# A nanobody on the strands and loops of a DUF503 protein

The surface we are looking at is a patch of β-strands, mixing charged and hydrophobic side chains, together with two adjoining loops. It belongs to a DUF503 domain-containing protein from a Latescibacteria bacterium, and our binder is a nanobody. Every structure here is computed, and every verdict on binding comes from assessing those models, with nothing measured.

The target sequence: MIVASLRVEILLPGCASLKQKRFVLASLKARLRNRFNVSVCENDFQDKWQRSELAVAAAATDMRGARTVSDQVLEFLEREPRIVLCGHERNFY

The starting nanobody: QVQLVESGGGLVQSGDSLRLSCTASGRTSGIVLLGWYRQAPGKRRELVADIILDTNINYADSVKGRFTISRDNTKDTVYLQMNSLKPEDTAVYYCNAKLRYEFGDYWGKGTQVTVSS

This is the structural model for those sequences.
């Protein structure tokens, strides 16, 4: 068993309130969970309207599976028009 | 690699103004956020103001109407104009930058601002 861990930094330039940010993030987290077998949370910047760090974790049977799912999560986030994907940190356990 | 250098701090009286500047150097082409945090003794570092994607400006509630953040369009320099300074504004002010495609933030070493009553 391999666990893929992602810490992903994003900007939310369209948000003008914490309520708007919360709405966008709830939508993203639900779509990630529905499309991928992952756990996801906001790990930092909870007090900023236009910035967040998401933490994503996925279990896989082997390294190839762990890399594939985490690559798919990153590609999904790159295509999301409501955010700008900045940096990420990926680890395998 | 990006280096951030602050200047303009000092000792002033309540009601005075100061202007801080921060110049980013090195590989600066990917900067998507420039801003200012501050940390008073015994307190956590807090956001003062930032500029995201050169257009989205944010201020802490405690400084709205008194502080103005701006950026030089031709340089990677960010300014903080601090008007109507109060003793509670006393802190070390840190420049902060976020680059696209890099995890983590860059920080300056800080500049001290002291406001006496």
């Amino acid at each position: 068993m391999i666990v893929a861990s992602l810490r992903v930094e994003i900007l939310l330039p369209g948000c003008a309130s914490l309520k708007q940010k919360r709405f966008v993030l709830a939508s993203l987290k639900a779509r990630l969970r529905n499309r991928f077998n992952v756990s996801v949370c906001e790990n930092d910047f909870q007090d900023k309207w236009q910035r967040s760090e998401l933490a994503v974790a996925a279990a896989a049977t082997d390294m190839r599976g762990a890399r594939t799912v985490s690559d798919q999560v990153l590609e999904f986030l790159e295509r999301e028009p409501r955010i700008v994907l900045c940096g990420h940190e990926r680890n395998f356990y | 690699q990006v280096q951030l250098v602050e200047s303009g701090g000092g000792l002033v009286q309540s009601g005075d103004s100061l202007r801080l500047s921060c110049t980013a150097s090195g590989r600066t082409s990917g900067i998507v956020l420039l801003g200012w945090y501050r940390q008073a003794p015994g307190k956590r570092r807090e956001l003062v103001a930032d500029i995201i994607l050169d257009t989205n400006i944010n201020y802490a509630d405690s400084v709205k109407g008194r502080f103005t953040i701006s950026r030089d369009n031709t340089k990677d320099t960010v300014y903080l104009q601090m008007n109507s300074l109060k003793p509670e504004d006393t802190a070390v002010y840190y420049c902060n930058a976020k680059l696209r495609y890099e995890f983590g933030d860059y920080w300056g070493k800080g500049t001290q601002v002291t406001v006496s009553s």

Numbering runs sequentially along each chain, without an antibody scheme. At the outset, the nanobody's CDR3 lies across the strands around target E9, CDR1 touches target L11 and R51, and CDR2 reaches the loops at target P13, K48 and Q50. Substitutions are always in the binder. Each mutant is built on the best design so far, the reference, and its substitutions are kept only if it takes over that role.

## The charged center and its flanks

We begin with L33D, N58L and K98D, written L33→D/N58→L/K98→D, and predicted affinity declines sharply. In the reference, binder L33 rests against target R51, N58 hydrogen-bonds to target Q50, and K98 forms a salt bridge with target E9. The mutant yields no reliable model of the complex. An aspartate facing E9 could turn attraction into repulsion, though any of the substitutions may contribute.

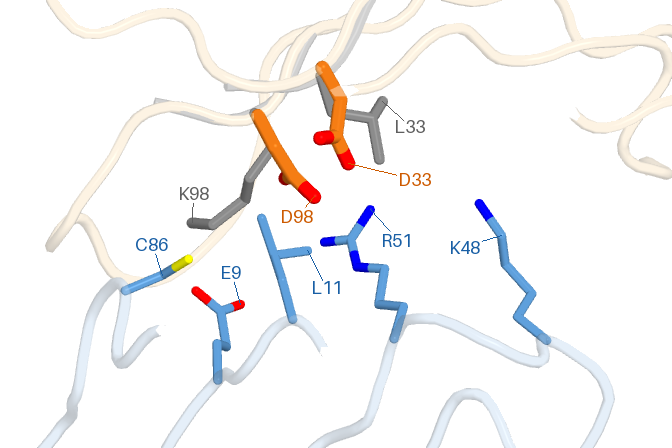
K98→D and L33→D overlaid on the reference pose near target E9, K48 and R51, with old side chains gray, new ones orange and target residues blue. Dashes in these pictures mark polar contacts in a single prediction; the discussion ignores those that don't recur across predictions.

Next comes L33→D/Y101→V/E102→R, classed as strongly affinity-reducing in the prediction. Binder Y101 and E102, in CDR3, only graze the strands around target G87, and the mutant's placement is uncertain. L33→D is a suspect, having now appeared twice, but never alone.

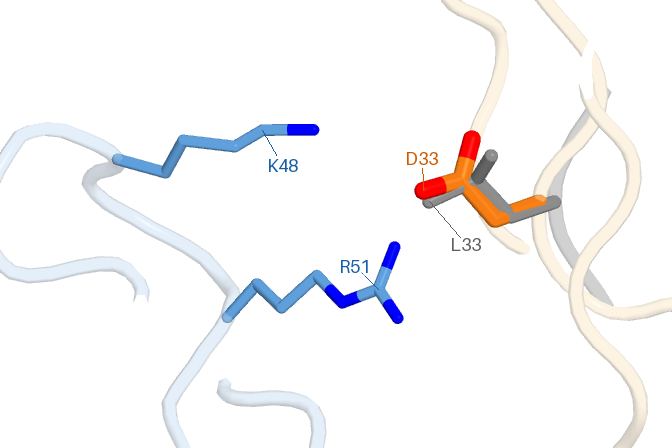
L33→D overlaid on the reference pose, beside target K48 and R51.

With K98→Q alone, the computed ranking falls far below the reference. Glutamine is polar and fairly long, but it has no charge to pair with target E9, and no dependable pose emerges. We can infer that this salt bridge helps hold CDR3 in place.

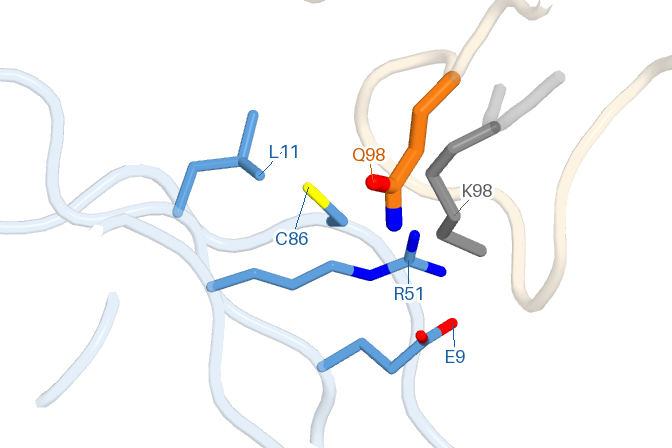
K98→Q among target E9, L11, R51 and C86.

The combination D50→S/I52→L/G104→S greatly decreases predicted affinity, leaving the binding mode unresolved. Binder D50 pairs with target K48 in the reference, I52 lies against target L11 and Q50, and the backbone of G104 hydrogen-bonds to target E9. Lost charge, altered branching or a side chain where glycine has none could each be responsible.

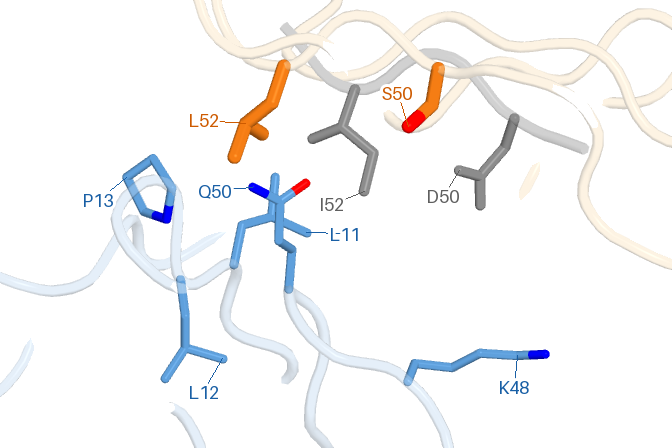
I52→L and D50→S near target L11, P13, K48 and Q50.

## CDR3 across the strands

After F103→Y, the modelled interface is plausibly more stable. The binder's ring keeps its bed of target R7, E9, E53, G87, H88 and E89, and the added hydroxyl hydrogen-bonds to E53. Tyrosine seems suited to a site that offers both surface to cover and a carboxylate at the rim. Elsewhere, binder R100 gains contact with target V84 and a hydrogen bond to the L85 backbone, while L33 eases away from target R51. This mutant becomes the reference.

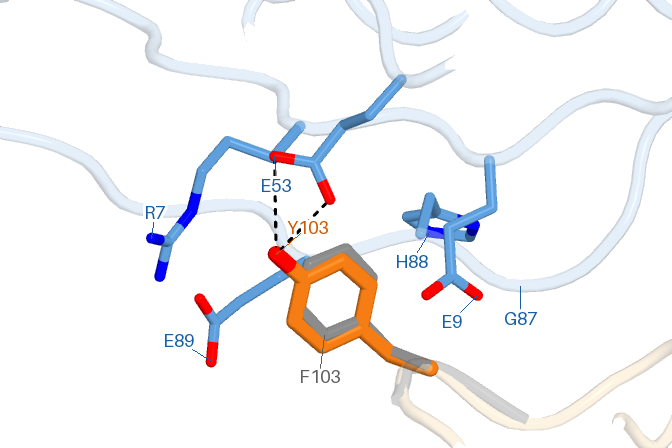
F103→Y with target R7, E9, E53, G87, H88 and E89.

Predicted affinity after I52→T/Y101→F/Y103→H stands far below the reference, with no settled pose. Threonine offers target L11 less hydrophobic surface than isoleucine, and histidine is a smaller ring that may fall short of target E53. Binder Y101 has only a glancing contact to lose, so the other two look likelier causes.

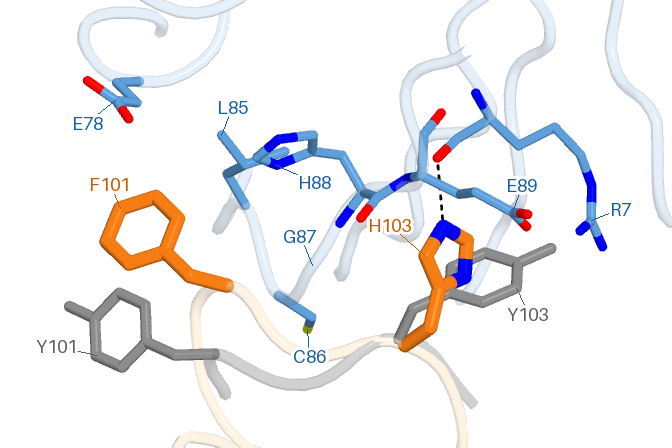
Y103→H and Y101→F near target R7 and the stretch from L85 to E89.

For L53→Y/N96→Q/Y103→K, expected affinity drops steeply. In the reference, binder L53 leans on target P13 and N96 just brushes target R51. Lysine at 103 might seem a match for the nearby glutamates, but it gives up the flat ring and brings positive charge toward target R7. Without a trustworthy pose, that remains conjecture.

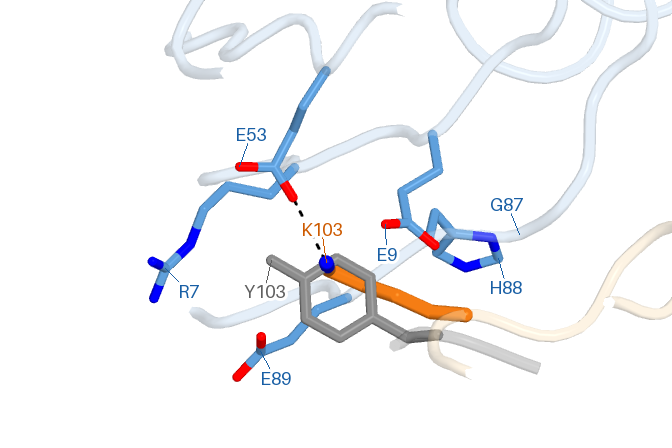
Y103→K among target R7, E9, E53 and E89.

The mutant K98→L/Y101→G/Y103→F is predicted to be affinity-reducing, though less drastically. Binder L98 trades the salt bridge with target E9 for contact with target C86, and G101 makes a backbone-to-backbone hydrogen bond with C86. These gains may explain why a pose survives here and not with K98→Q. But F103 cannot hydrogen-bond to target E53, G104 loses its bond to E9, and R100 lets go of target V84 and L85.

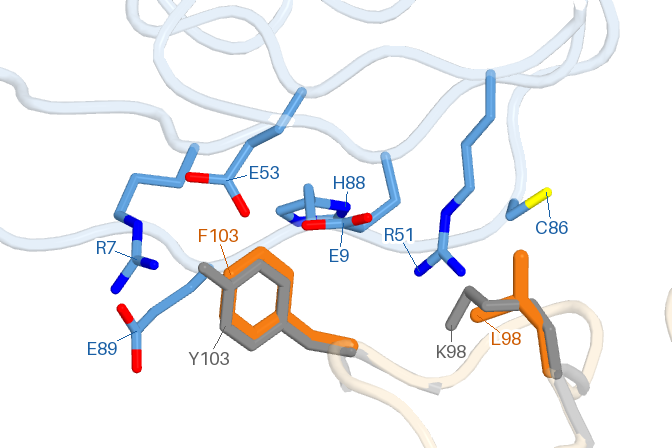
Y103→F and K98→L with target R7, E9, R51, E53 and C86.

R100→N/G104→M/D105→N ranks far beneath the reference in the computation, and cannot be placed with confidence. All three binder positions make polar contacts in the reference: R100 with the backbone of target L85 and G87, G104 with target E9, and D105 through a salt bridge with target R51. The mutant shortens the first, enlarges the second and neutralizes the third, so the cause stays open.

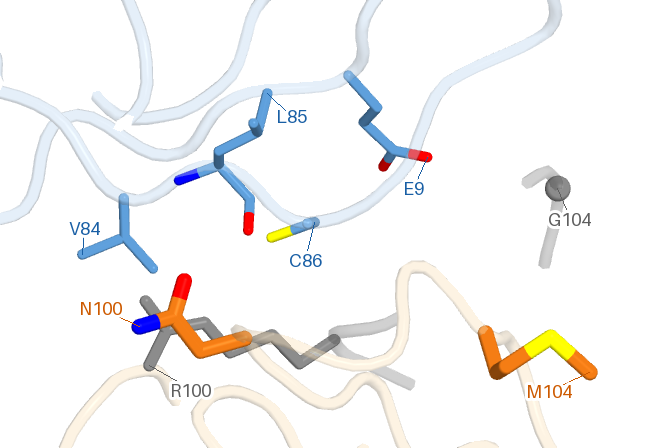
R100→N and G104→M near target E9, V84, L85 and C86.

## Between the loops and the strands

In CDR2, N56→S leaves predicted affinity essentially unaltered. Serine keeps the hydrogen bond to target Q50 while giving up asparagine's broader contact with it, which apparently matters little. The reference keeps N56.

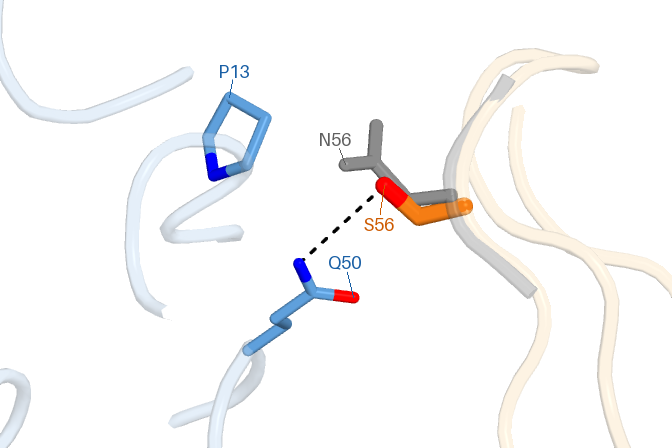
N56→S beside target P13 and Q50.

With Y101→D/Y103→R/D105→Y, the computed interface is likely much less stable, and its geometry is undetermined. The binder loses both the ring at 103 and the carboxylate that pairs with target R51. Arginine could in principle engage target E53, but nothing here suggests that it compensates.

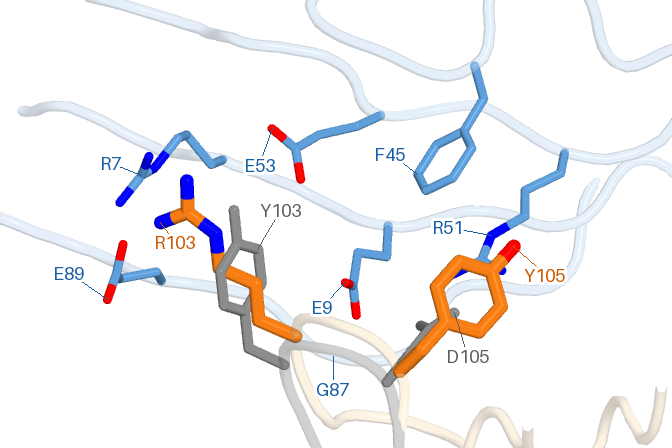
Y103→R and D105→Y overlaid on the reference pose, near target R7, E9, R51 and E53.

Affinity after V32→P/L53→F/Y103→I is predicted to lie far below the reference. Here we have a pose to read. Binder I103 reaches only target E9, G87 and H88, abandoning R7, E53 and E89, which suggests that a branched aliphatic side chain is too small for this site. P32 keeps only a faint touch on target L11, and F53 moves from target P13 to V84. Binder L33, I52 and N56 pick up contacts at L11 and P13, but N58 loses its bond to target Q50.

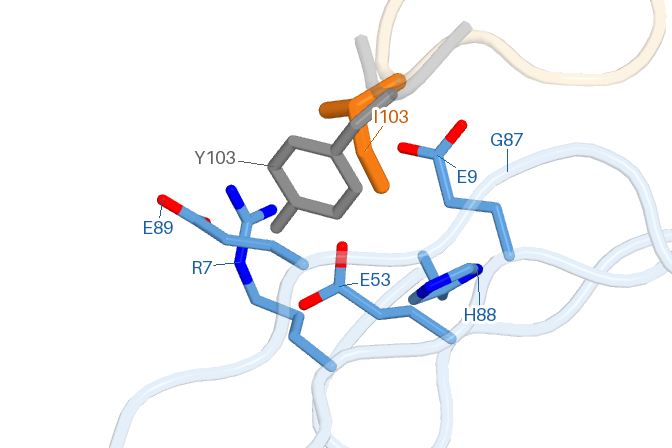
Y103→I with target R7, E9, E53, G87, H88 and E89.

For L33→Y/R100→N/D105→E, modelled affinity declines heavily and no clear pose forms. Glutamate preserves the charge facing target R51, though with a longer reach. Tyrosine adds bulk where binder L33 only skims R51, and asparagine shortens the side chain lying along target V84 and C86. We cannot separate these effects.

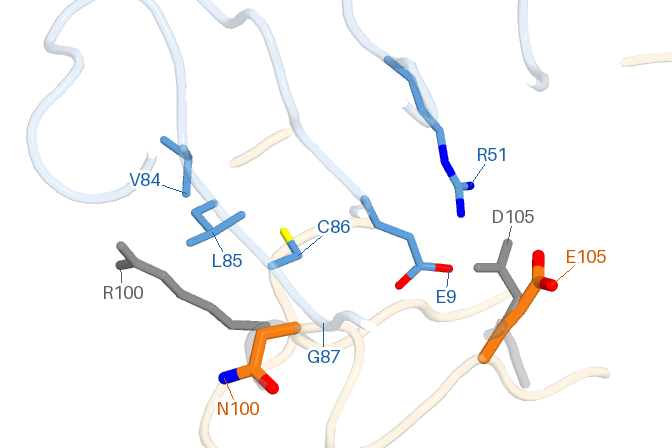
R100→N and D105→E overlaid on the reference pose, near target E9, R51 and V84 to G87.

L53→D/N56→H/D105→Q is classed as strongly affinity-reducing, a prediction that again comes without a firm pose. It puts a charge where binder L53 meets the nonpolar target P13, enlarges the partner of target Q50, and removes the salt bridge to target R51. Any of these could be costly.

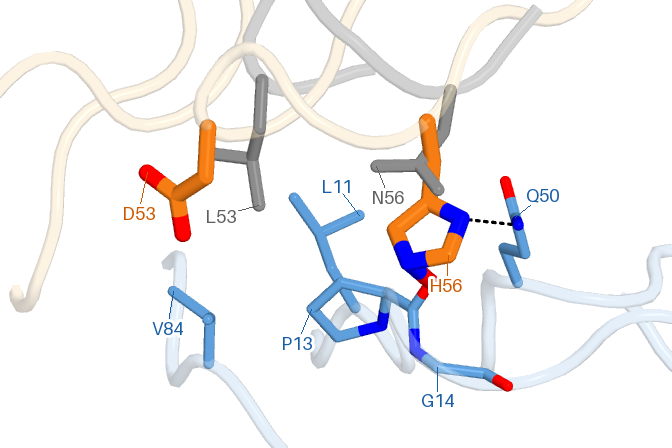
N56→H and L53→D near target L11, P13, G14, Q50 and V84.

N96→H on its own lands far below the reference in the predicted ranking, with no credible pose. Binder N96 hardly reaches target R51, so the contacts do not explain this. Perhaps the ring disturbs the base of CDR3.

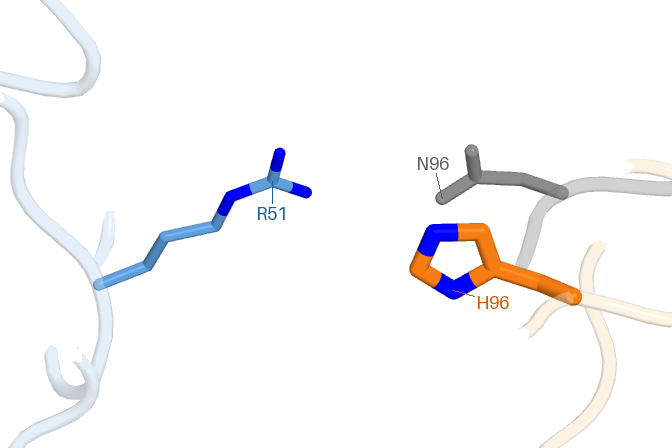
N96→H beside target R51.

## CDR2, CDR1 and the edge of the patch

D50→E makes no appreciable difference to predicted affinity. In the current reference, binder D50 has no persistent target partner, and glutamate finds none either. Binder L53 gains contact with target L11, and N56 a hydrogen bond to the target P13 backbone, without evident benefit. The reference stays.

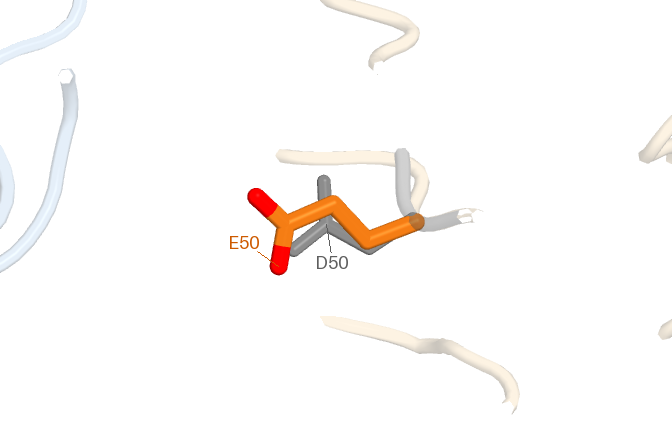
D50→E, with no target residue close enough to be drawn.

After D50→E/N56→S/N58→Y, the predicted interface is plausibly more stable. Binder Y58 exchanges a hydrogen bond with target Q50 for aromatic contact with target W49. E50 now hydrogen-bonds to Q50, as does S56, which also meets target P13 and bonds to the G14 backbone. Binder L33, I52 and K98 gain contact with target L11, P13 and C86 respectively, while L53 leaves P13 and R100 releases V84 and L85.

Since D50→E and N56→S are each neutral alone, the tyrosine is a tempting explanation, but it may need their help in satisfying Q50. All three enter the reference.

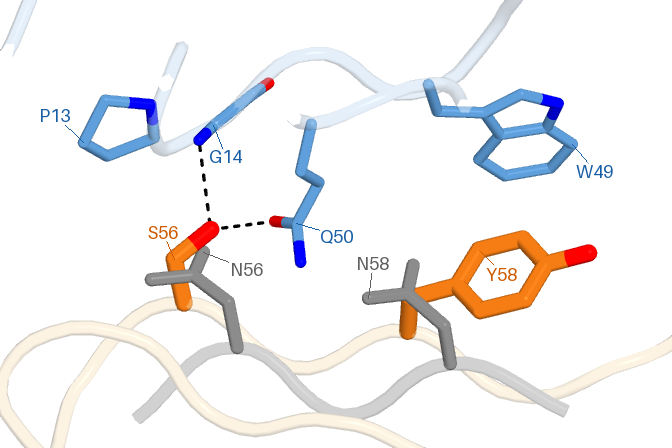
N56→S and N58→Y with target P13, G14, W49 and Q50.

Expected affinity after V32→L/L53→G/Y101→G stands above that of the reference. Binder L32 extends from target L11 to V84 and C86, plausibly covering that hydrophobic patch better than valine. G53 gives up only a slight touch on V84, and G101 replaces tyrosine's glancing contacts with a backbone hydrogen bond to C86. There are costs: S56 loses its bond to target Q50, E102 and Y103 lose contacts with target G87, and K98 moves close to the like-charged target R51. The gain belongs to the group, and all three are kept.

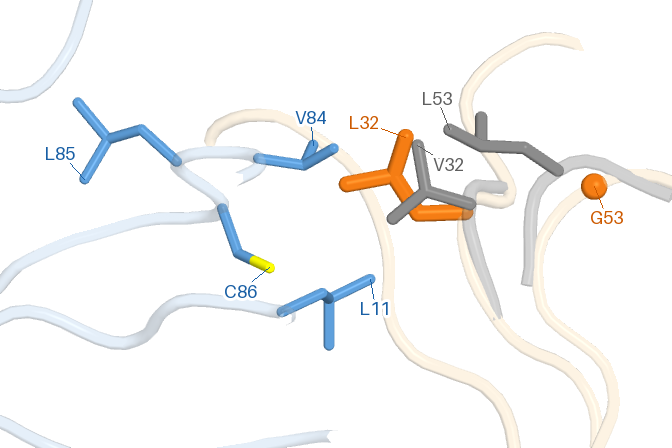
V32→L and L53→G near target L11, V84, L85 and C86.

## What this surface asks of a binder

That mutant is the best design overall, with a confidently modelled interface and predicted binding far better than at the start. It carries V32→L/D50→E/L53→G/N56→S/N58→Y/Y101→G/F103→Y.

Its sequence: QVQLVESGGGLVQSGDSLRLSCTASGRTSGILLLGWYRQAPGKRRELVAEIIGDTSIYYADSVKGRFTISRDNTKDTVYLQMNSLKPEDTAVYYCNAKLRGEYGDYWGKGTQVTVSS

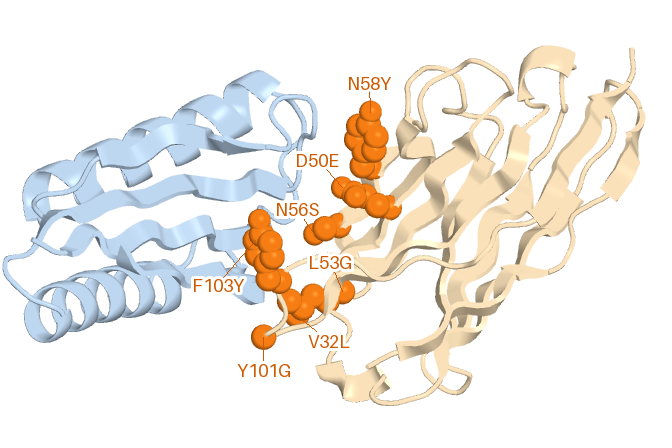
The final complex, with the target pale blue, the binder pale orange and side chains that differ from the start as orange spheres.

Over the strands, the predictions favor tyrosine at binder position 103, its ring spread across target R7, E9, H88 and E89 and its hydroxyl reaching E53. They favor complementary charges, with binder K98 facing target E9 and D105 facing target R51. Glycines at binder 101 and 104 accompany backbone hydrogen bonds to target C86 and E9.

Around target L11, V84 and C86, the favored side chains are aliphatic, supplied by binder L32, L33 and I52. At the loops, they are an aromatic at binder 58 for target W49, a hydrogen-bonding partner at 50 for target Q50, and a small polar residue at 56 for target P13 and G14. Binder position 53 can do without a side chain.

The predictions argue most directly against glutamine at binder 98 and histidine at 96. More tentatively, because the evidence comes from combinations, they argue against giving up the tyrosine at 103, replacing R100, G104 or D105, or putting an acid at 33.